# Fitting a nanobody to the FtsQ POTRA domain

How can one binder satisfy a strand's exposed backbone, a helix that mixes acidic and hydrophobic side chains, and loops that carry positive charge? This is the problem posed by a site on the POTRA domain of the cell division protein FtsQ from Mycobacteroides abscessus. All structures and effects on binding described here come from a predictive model, and none is measured.

Target sequence: MSVRQTVVTGTGVVTQEDVLGALSIPKGTRLLQIDTAAAADRVASIRRVASARVQCEYPSTLRVTIVER

Starting nanobody: EVQLVESGGGLVQPGGSLRLSCAASGFTSDTYLDYWVRQAPGKGLEWVATITSRGGNTYYVDSVKGRFTISRDNAKKSLYLQMNSLRAEDTAVYYCARWEFTGNVAYHDGPYGYYRGQGTLVTVSS

Predicted starting complex, target first:
Amino acid sequence: MSVRQTVVTGTGVVTQEDVLGALSIPKGTRLLQIDTAAAADRVASIRRVASARVQCEYPSTLRVTIVER
Amino acid sequence: EVQLVESGGGLVQPGGSLRLSCAASGFTSDTYLDYWVRQAPGKGLEWVATITSRGGNTYYVDSVKGRFTISRDNAKKSLYLQMNSLRAEDTAVYYCARWEFTGNVAYHDGPYGYYRGQGTLVTVSS
């Protein structure tokens, strides 16, 4: 099942576009093929991000939760 | 009417360089990602590079890191891909794309907010 939507929460100074850019999940990526730990590490590398969690929510949602510094 | 138009493709020898351009017009949103994708003969679309609309943060697929540079000129409403050290496996039709968002949900597979140009062919061959 391909990712059909991504939900980003916890944004403030860090924007939705910053998070989605850092995720770099191409259109059509299959949910089970996503390395969520690697994706979370990429999002956490954003300077203002204290922590990030990436969760696959069956059948087709990727949820990204950030905590800003 | 929104429009993305790619240009700059062509035939180049391995080790060569090309600069692709993408002209954007008619867009009114200020929250979006711009990116390049490519489709090699007989293959699906592969994401290549992304740039954010505000800060110029950039991201690349591993196979092009150090060789390709995405950039944008907001005054000219143009997106660019500088491709250096080209290899035969870089042969593809290259498309620029824009993904616009509203709210905290980004939809990947609907007709809304996702736009792609017609493509420009890059051939890397001796």
């Amino acid at each position: 099942m391909s990712v059909r939507q991504t939900v980003v929460t916890g944004t403030g100074v860090v924007t939705q576009e910053d998070v989605l850019g850092a995720l770099s999940i191409p259109k059509g990526t299959r949910l089970l093929q996503i390395d969520t730990a690697a994706a979370a590490d990429r999002v956490a590398s954003i300077r203002r991000v204290a922590s990030a969690r990436v969760q696959c929510e069956y059948p087709s949602t990727l949820r990204v939760t950030i905590v800003e510094r | 009417e929104v429009q993305l138009v790619e240009s700059g493709g062509g035939l180049v020898q391995p080790g060569g360089s090309l600069r692709l351009s993408c002209a954007a017009s008619g867009f009114t949103s200020d929250t979006y990602l711009d990116y390049w994708v490519r489709q090699a003969p007989g293959k699906g679309l592969e994401w290549v590079a992304t740039i954010t609309s505000r800060g110029g943060n950039t991201y690349y697929v591993d196979s092009v890191k150090g060789r390709f540079t995405i950039s944008r000129d907001n005054a000219k409403k143009s997106l660019y891909l500088q491709m250096n050290s080209l290899r035969a496996e870089d042969t593809a039709v290259y498309y620029c794309a824009r993904w616009e968002f509203t709210g905290n949900v980004a939809y990947h597979d609907g007709p809304y907010g996702y736009y792609r140009g017609q493509g420009t062919l890059v051939t890397v061959s001796s």

Numbering runs sequentially along each chain, without an antibody scheme. Target residues are labelled as such, and all others belong to the binder.

At the start, L33 in CDR1 rests against target helix residues E17, L20 and G21, while S53 and R54 in CDR2 hydrogen-bond to target E17. In CDR3, the backbones of N104, A106 and H108 pair with those of target V8, T6 and R4. Each candidate is compared with the baseline, meaning the best design so far.

## 1. L33R and H108Y

This pair is predicted to be harmful, so the starting design remains the baseline. The model cannot place the candidate reliably, leaving no new contacts to interpret. Arginine puts a charge where leucine covered a partly hydrophobic stretch of the target helix, and tyrosine replaces a histidine that hydrogen-bonded to target T6. This candidate alone cannot separate the two effects.

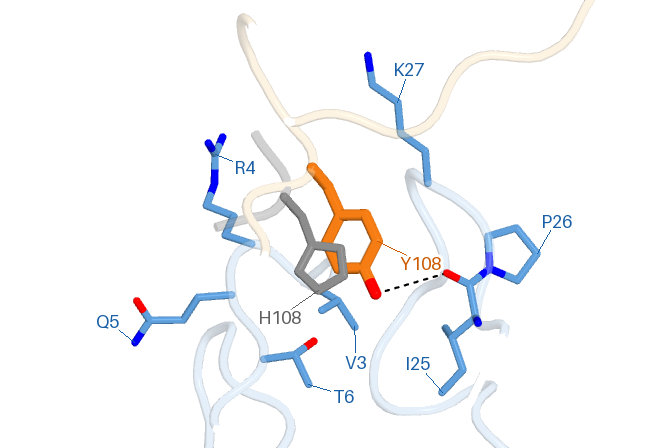
H108Y beside target V3 to T6 and I25 to K27, with the old side chain in gray, the new one in orange and target residues in blue. Here and below, any dashes link polar atoms that lie close in one sampled model; the text follows the consensus of the predictions, so the two can differ.

## 2. Y107T

Y107T is predicted to be helpful and enters the baseline. The tyrosine lay against target Q5, whereas threonine only grazes target R4 and Q5, so the contacts do not explain the gain.

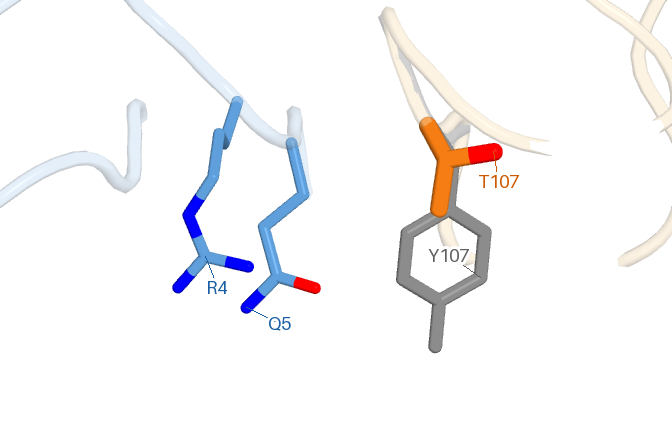
Y107T next to target R4 and Q5.

## 3. N104S and H108Y

Together these mutations are predicted to be helpful, and both are kept. S104 retains a backbone hydrogen bond to target Q16 but loses the pairing with target V8. Y108 stays paired with target R4 and gives up histidine's contacts with target Q5 and T6. It reaches instead to target P26 and K27 and hydrogen-bonds to the backbone of target I25. V37 and Y114 also close in on target P26.

The longer aromatic side chain may help by bridging two target segments, though neither mutation is isolated. Since H108Y is acceptable here, L33R becomes the likelier problem in candidate 1.

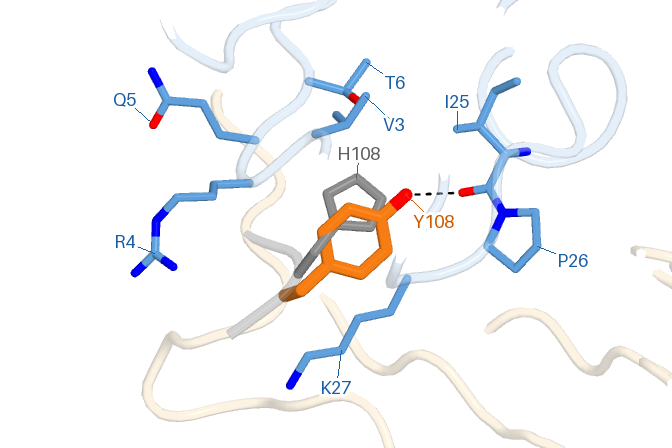
H108Y among target V3 to T6 and I25 to K27.

## 4. R54Y and Y59V

The prediction for this pair is strongly harmful, and it is dropped. Y54 still touches target E17 but lacks the backbone hydrogen bond that R54 made to it. Y59 covered target G21 and A22, which the shorter valine scarcely reaches, and Y35, V37 and Y114 lose contact with target P26. Removing a positive charge beside a glutamate and uncovering the helix could both contribute.

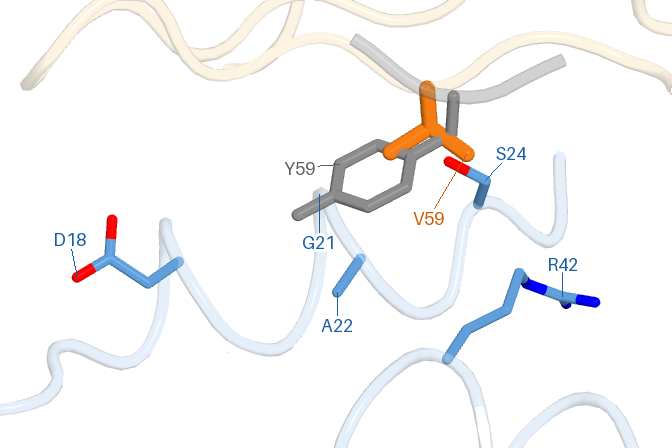
Y59V with target D18, G21, A22, S24 and R42.

## 5. L33N and A106G

These mutations are predicted to be very harmful, and the baseline stands. L33 contacted target L20 and G21, and A106 paired with target T6, but the candidate has no dependable binding geometry. A polar asparagine may suit that helix surface poorly, while glycine may make the paired segment too flexible.

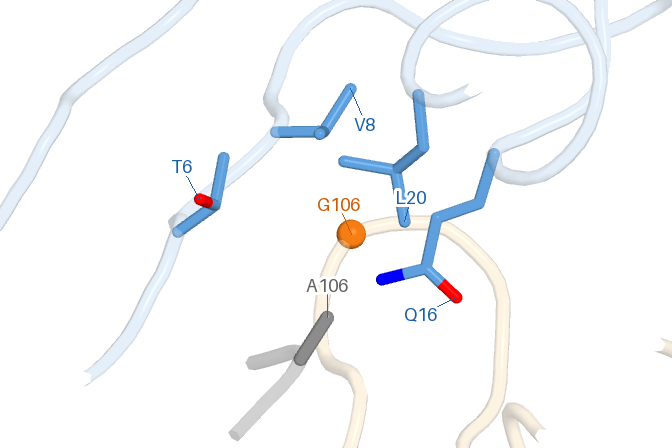
A106G, with the variant laid onto the earlier design's pose, near target T6, V8, Q16 and L20.

## 6. W99F and A106D

This combination is predicted to be harmful and is set aside. F99 only skims target L20, which the larger tryptophan leaned on. D106 loses alanine's backbone pairing with target T6 and sits loosely near target V8, T9, T11 and Q16 as the binder shifts. Aspartate generally favors strands poorly, which could disturb the pairing, but the smaller ring may also matter.

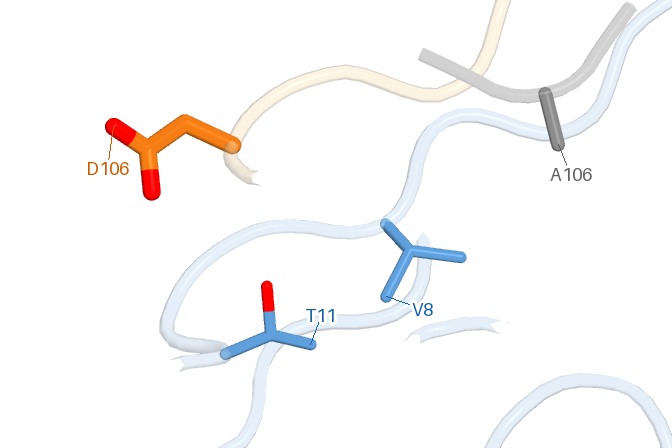
A106D near target V8 and T11, with the old binder laid onto the new pose.

## 7. N57I, V105I and Y108W

Taken together, the three are predicted to be harmful, and none is kept. N57 had only a glancing contact with target D18, but V105 lay against target Q5 and V7, and Y108 linked target R4 to target I25, P26 and K27. None of the replacements holds a consistent contact. The loss plausibly arises in CDR3, where added hydrophobic bulk finds no place against the target.

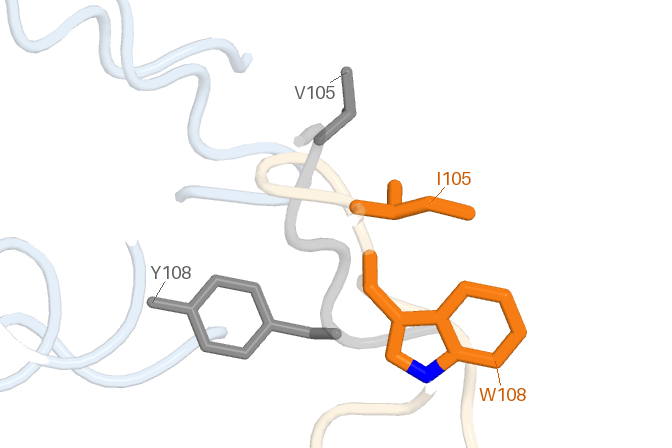
Y108W and V105I, with the old binder laid onto the new pose and no target residue close enough to draw.

## 8. R54F and Y59R

A strongly harmful effect is predicted, so the baseline is unchanged. The model finds no trustworthy arrangement of the complex. As in candidate 4, the binder gives up both the arginine at target E17 and the tyrosine over target G21 and A22. Similar outcomes from different replacements suggest that at least one original side chain matters.

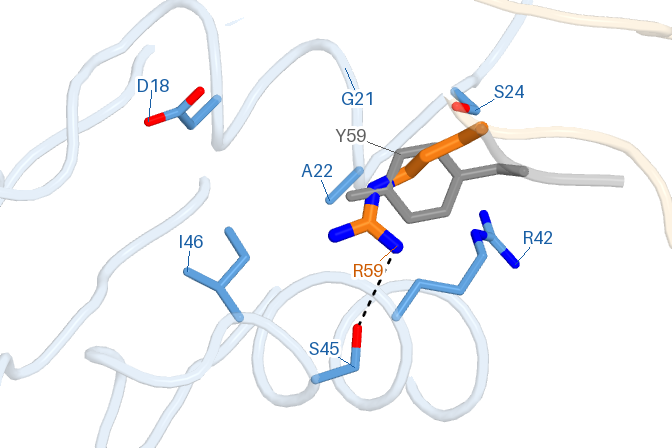
Y59R with target D18, G21, A22, S24, R42, S45 and I46.

## 9. G110Y and P111D

This pair is predicted to be very helpful, and the candidate becomes the baseline. Neither old residue engaged the target consistently. Y110 now nestles among target V3, R4, Q5, I25, P26 and K27. It pairs its backbone with target R4 and hydrogen-bonds to target T6 and the backbone of target I25. D111 forms salt bridges with target R4 and K27.

Y110 thus takes over the site that Y108 held, suggesting that CDR3 slides along the target by two residues. A ring between the target loops and an acid beside their basic side chains appear to outweigh the helix contacts lost by W99 and F101. The share due to each mutation is unknown.

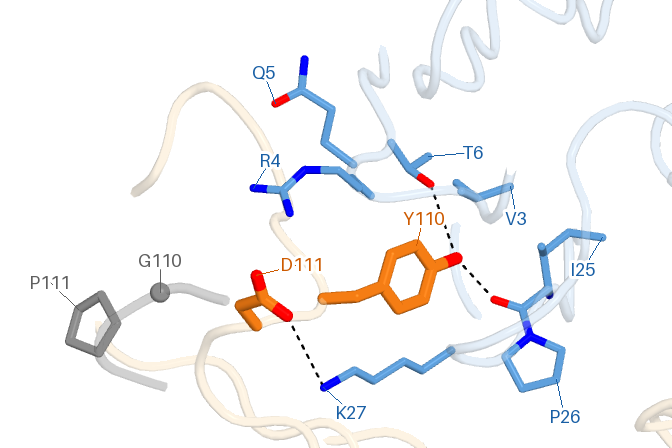
G110Y and P111D among target V3 to T6 and I25 to K27, with the old binder laid onto the new pose.

## 10. G55R, F101V and G103D

As a set, these mutations are predicted to be helpful, and all are carried forward. Neither glycine had a lasting contact in the baseline. R55 now forms a salt bridge with target D18, and D103 hydrogen-bonds to the backbone of target Q16 and E17. V101 keeps phenylalanine's contact with target L20 and adds target E17.

Target Q16 and E17 begin the helix, where backbone NH groups lack helical partners, so an aspartate is a natural cap. Capping, charge pairing and a better fit could each contribute.

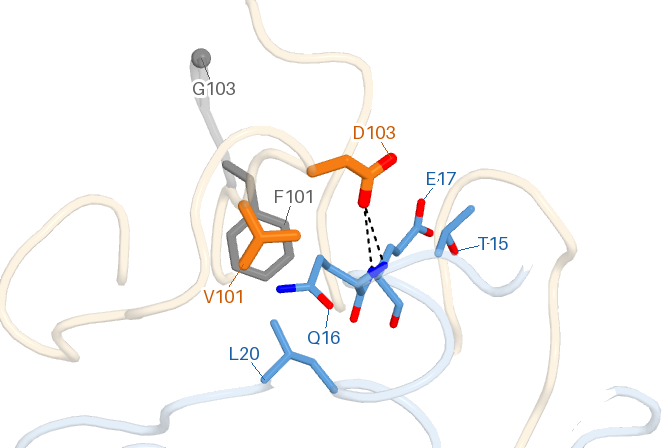
F101V and G103D beside target T15, Q16, E17 and L20.

## 11. A106G and Y110R

The two mutations are predicted to be very harmful and are discarded. A106, by now paired with target V8, keeps that backbone bond when it becomes glycine. R110 preserves tyrosine's hydrogen bonds but loses its close fit against target Q5, I25, P26 and K27. This suggests that hydrogen bonds alone cannot replace the ring, although glycine's flexibility may add to the cost.

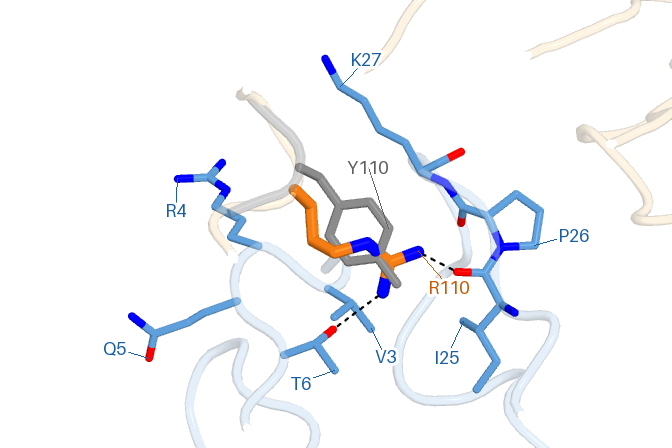
Y110R with target V3 to T6 and I25 to K27.

## 12. L33W, Y35I and T107Y

This candidate is predicted to be strongly harmful, leaving the baseline in place. Before the change, L33 meets the target helix, Y35 meets target P26, and T107 meets target Q5 and V7. Afterward, the modelled complex is too uncertain to read. Tryptophan might crowd the helix, and isoleucine removes an aromatic partner for the proline.

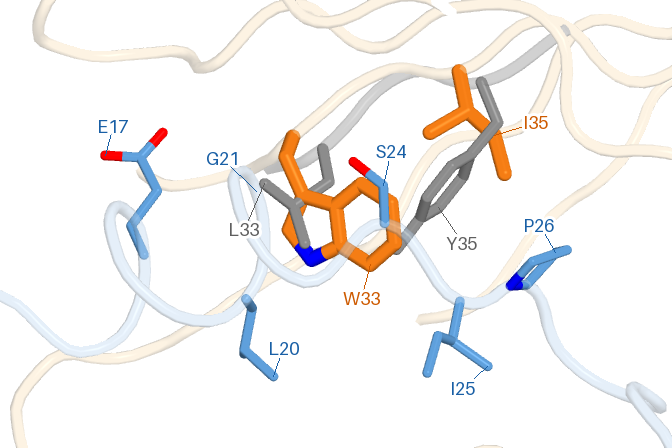
L33W and Y35I near target E17, L20, G21 and S24 to P26.

## 13. T50Y, T107L and Y110Q

Here the predicted effect is very harmful, and nothing is retained. No reliable placement emerges. The small T50 touched target G21 and hydrogen-bonded to target S24, in a space that may not admit tyrosine. T107 lay along the target strand, and Y110 sat between the target loops. Losing that ring, as in candidate 11, is a plausible but unproven cause.

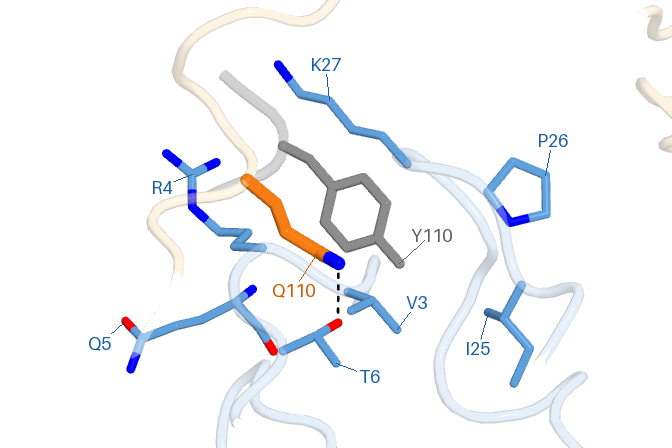
Y110Q beside target V3 to T6 and I25 to K27.

## 14. Y59R and D109T

These mutations are predicted to be harmful, so the baseline holds. R59 keeps contact with target A22 and hydrogen-bonds to target S45 and the backbone of target R42, but no longer covers target G21. T109 bonds to the backbone of target R4, which aspartate only brushed. Meanwhile Y110 loses its bond to target T6 and its fit against target I25. The new polar contacts apparently fail to repay what is disturbed.

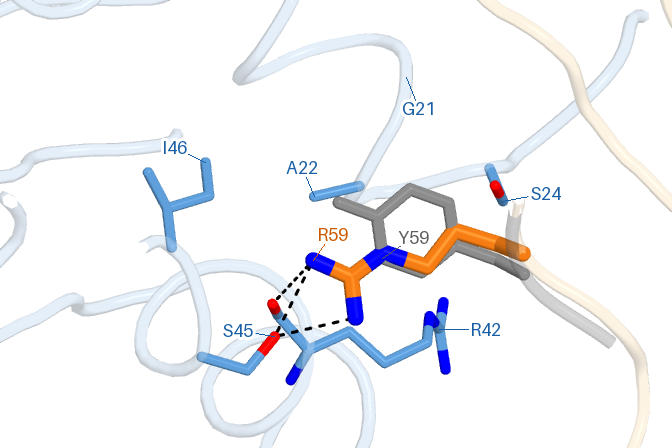
Y59R among target G21, A22, S24, R42, S45 and I46.

## 15. A106L and T107Y

The pair is predicted to be harmless, with essentially no change, and is not adopted. L106 maintains alanine's backbone pairing with target V8. Y107 keeps threonine's contact with target V7 but loses target Q5. This tolerance points toward L33W or Y35I as the trouble in candidate 12. It also contrasts with candidate 2, perhaps because CDR3 has since moved.

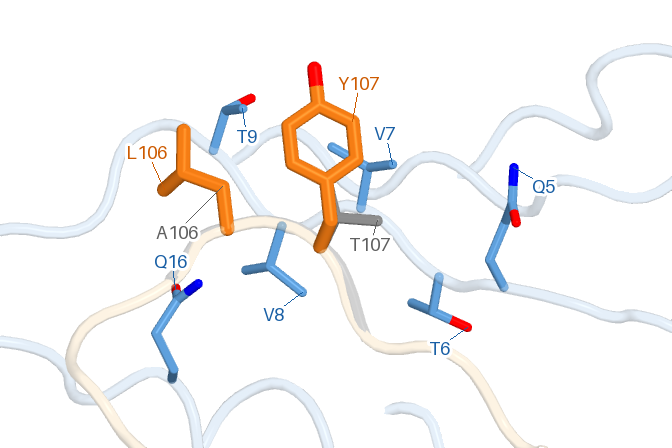
A106L and T107Y alongside target Q5 to T9 and Q16.

## 16. N57S and T107E

Predicted to be harmless but no improvement, these mutations leave the baseline as it is. S57 gives up a marginal contact with target D18, while E107 stays against target V7 and leaves target Q5. Position 107 seems to accept quite different side chains in this arrangement.

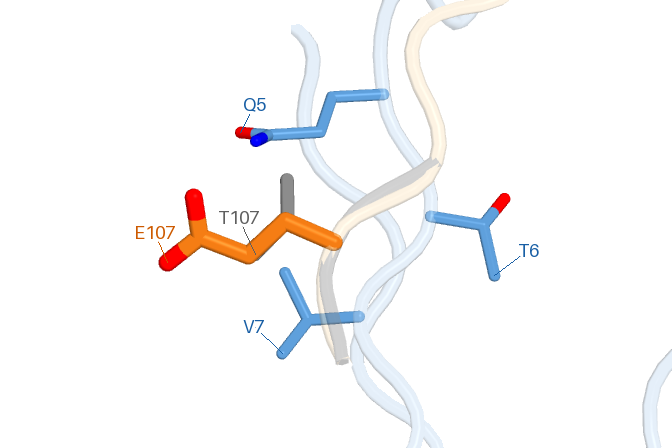
T107E next to target Q5, T6 and V7.

## 17. A106L

On its own, A106L is predicted to be harmless, making little difference, so alanine stays. Both residues pair with target V8 through the backbone, which probably explains why the larger side chain adds nothing. By comparison, T107Y in candidate 15 also looks neutral.

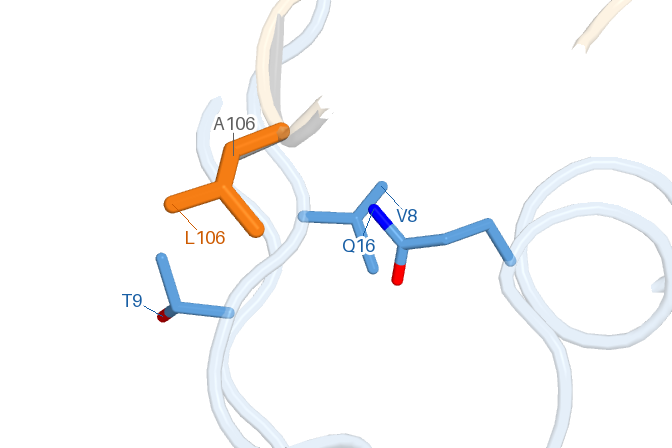
A106L near target V8, T9 and Q16.

## The resulting design

The best design is candidate 10, which is predicted to bind far better than the starting nanobody. It carries G55R, F101V, G103D, N104S, Y107T, H108Y, G110Y and P111D.

Final sequence: EVQLVESGGGLVQPGGSLRLSCAASGFTSDTYLDYWVRQAPGKGLEWVATITSRRGNTYYVDSVKGRFTISRDNAKKSLYLQMNSLRAEDTAVYYCARWEVTDSVATYDYDYGYYRGQGTLVTVSS

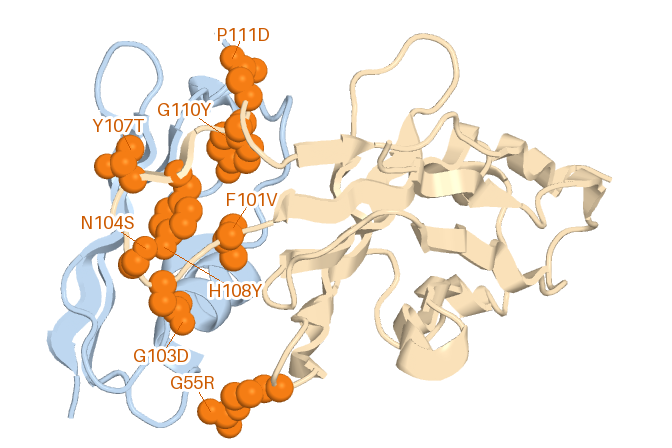
The whole final complex, with the target in pale blue, the binder in pale orange and side chains that differ from the start as orange spheres.

## What this target wants from a binder

At the target's basic loops, the predictions favor an aromatic side chain that can hydrogen-bond, with an acid next to it. Y110 bridges target V3 to T6 and target I25 to K27, while D111 pairs with target K27. Y35, V37, W47 and Y114 supply nonpolar surface around target P26.

Along the target strand, they favor an extended CDR3 backbone, with A106, Y108 and Y110 paired to target V8, T6 and R4. The ring of Y108 also lies against target V8, Q16 and L20. There is room for leucine at 106 and for tyrosine or glutamate at 107.

On the target helix, they favor moderate hydrophobic side chains at L33 and V101 near target L20, a small polar T50, and the ring of Y59 over target G21 and A22. R54 and R55 complement target E17 and D18, and D103 caps the start of the helix.

The predictions argue against replacing L33, Y59 or Y110, making position 54 aromatic, putting glycine or aspartate at 106, or enlarging 105 and 108 together. These warnings all come from combined mutations, so they are firmest where different replacements repeatedly fare badly, as at binder positions 33, 59 and 110.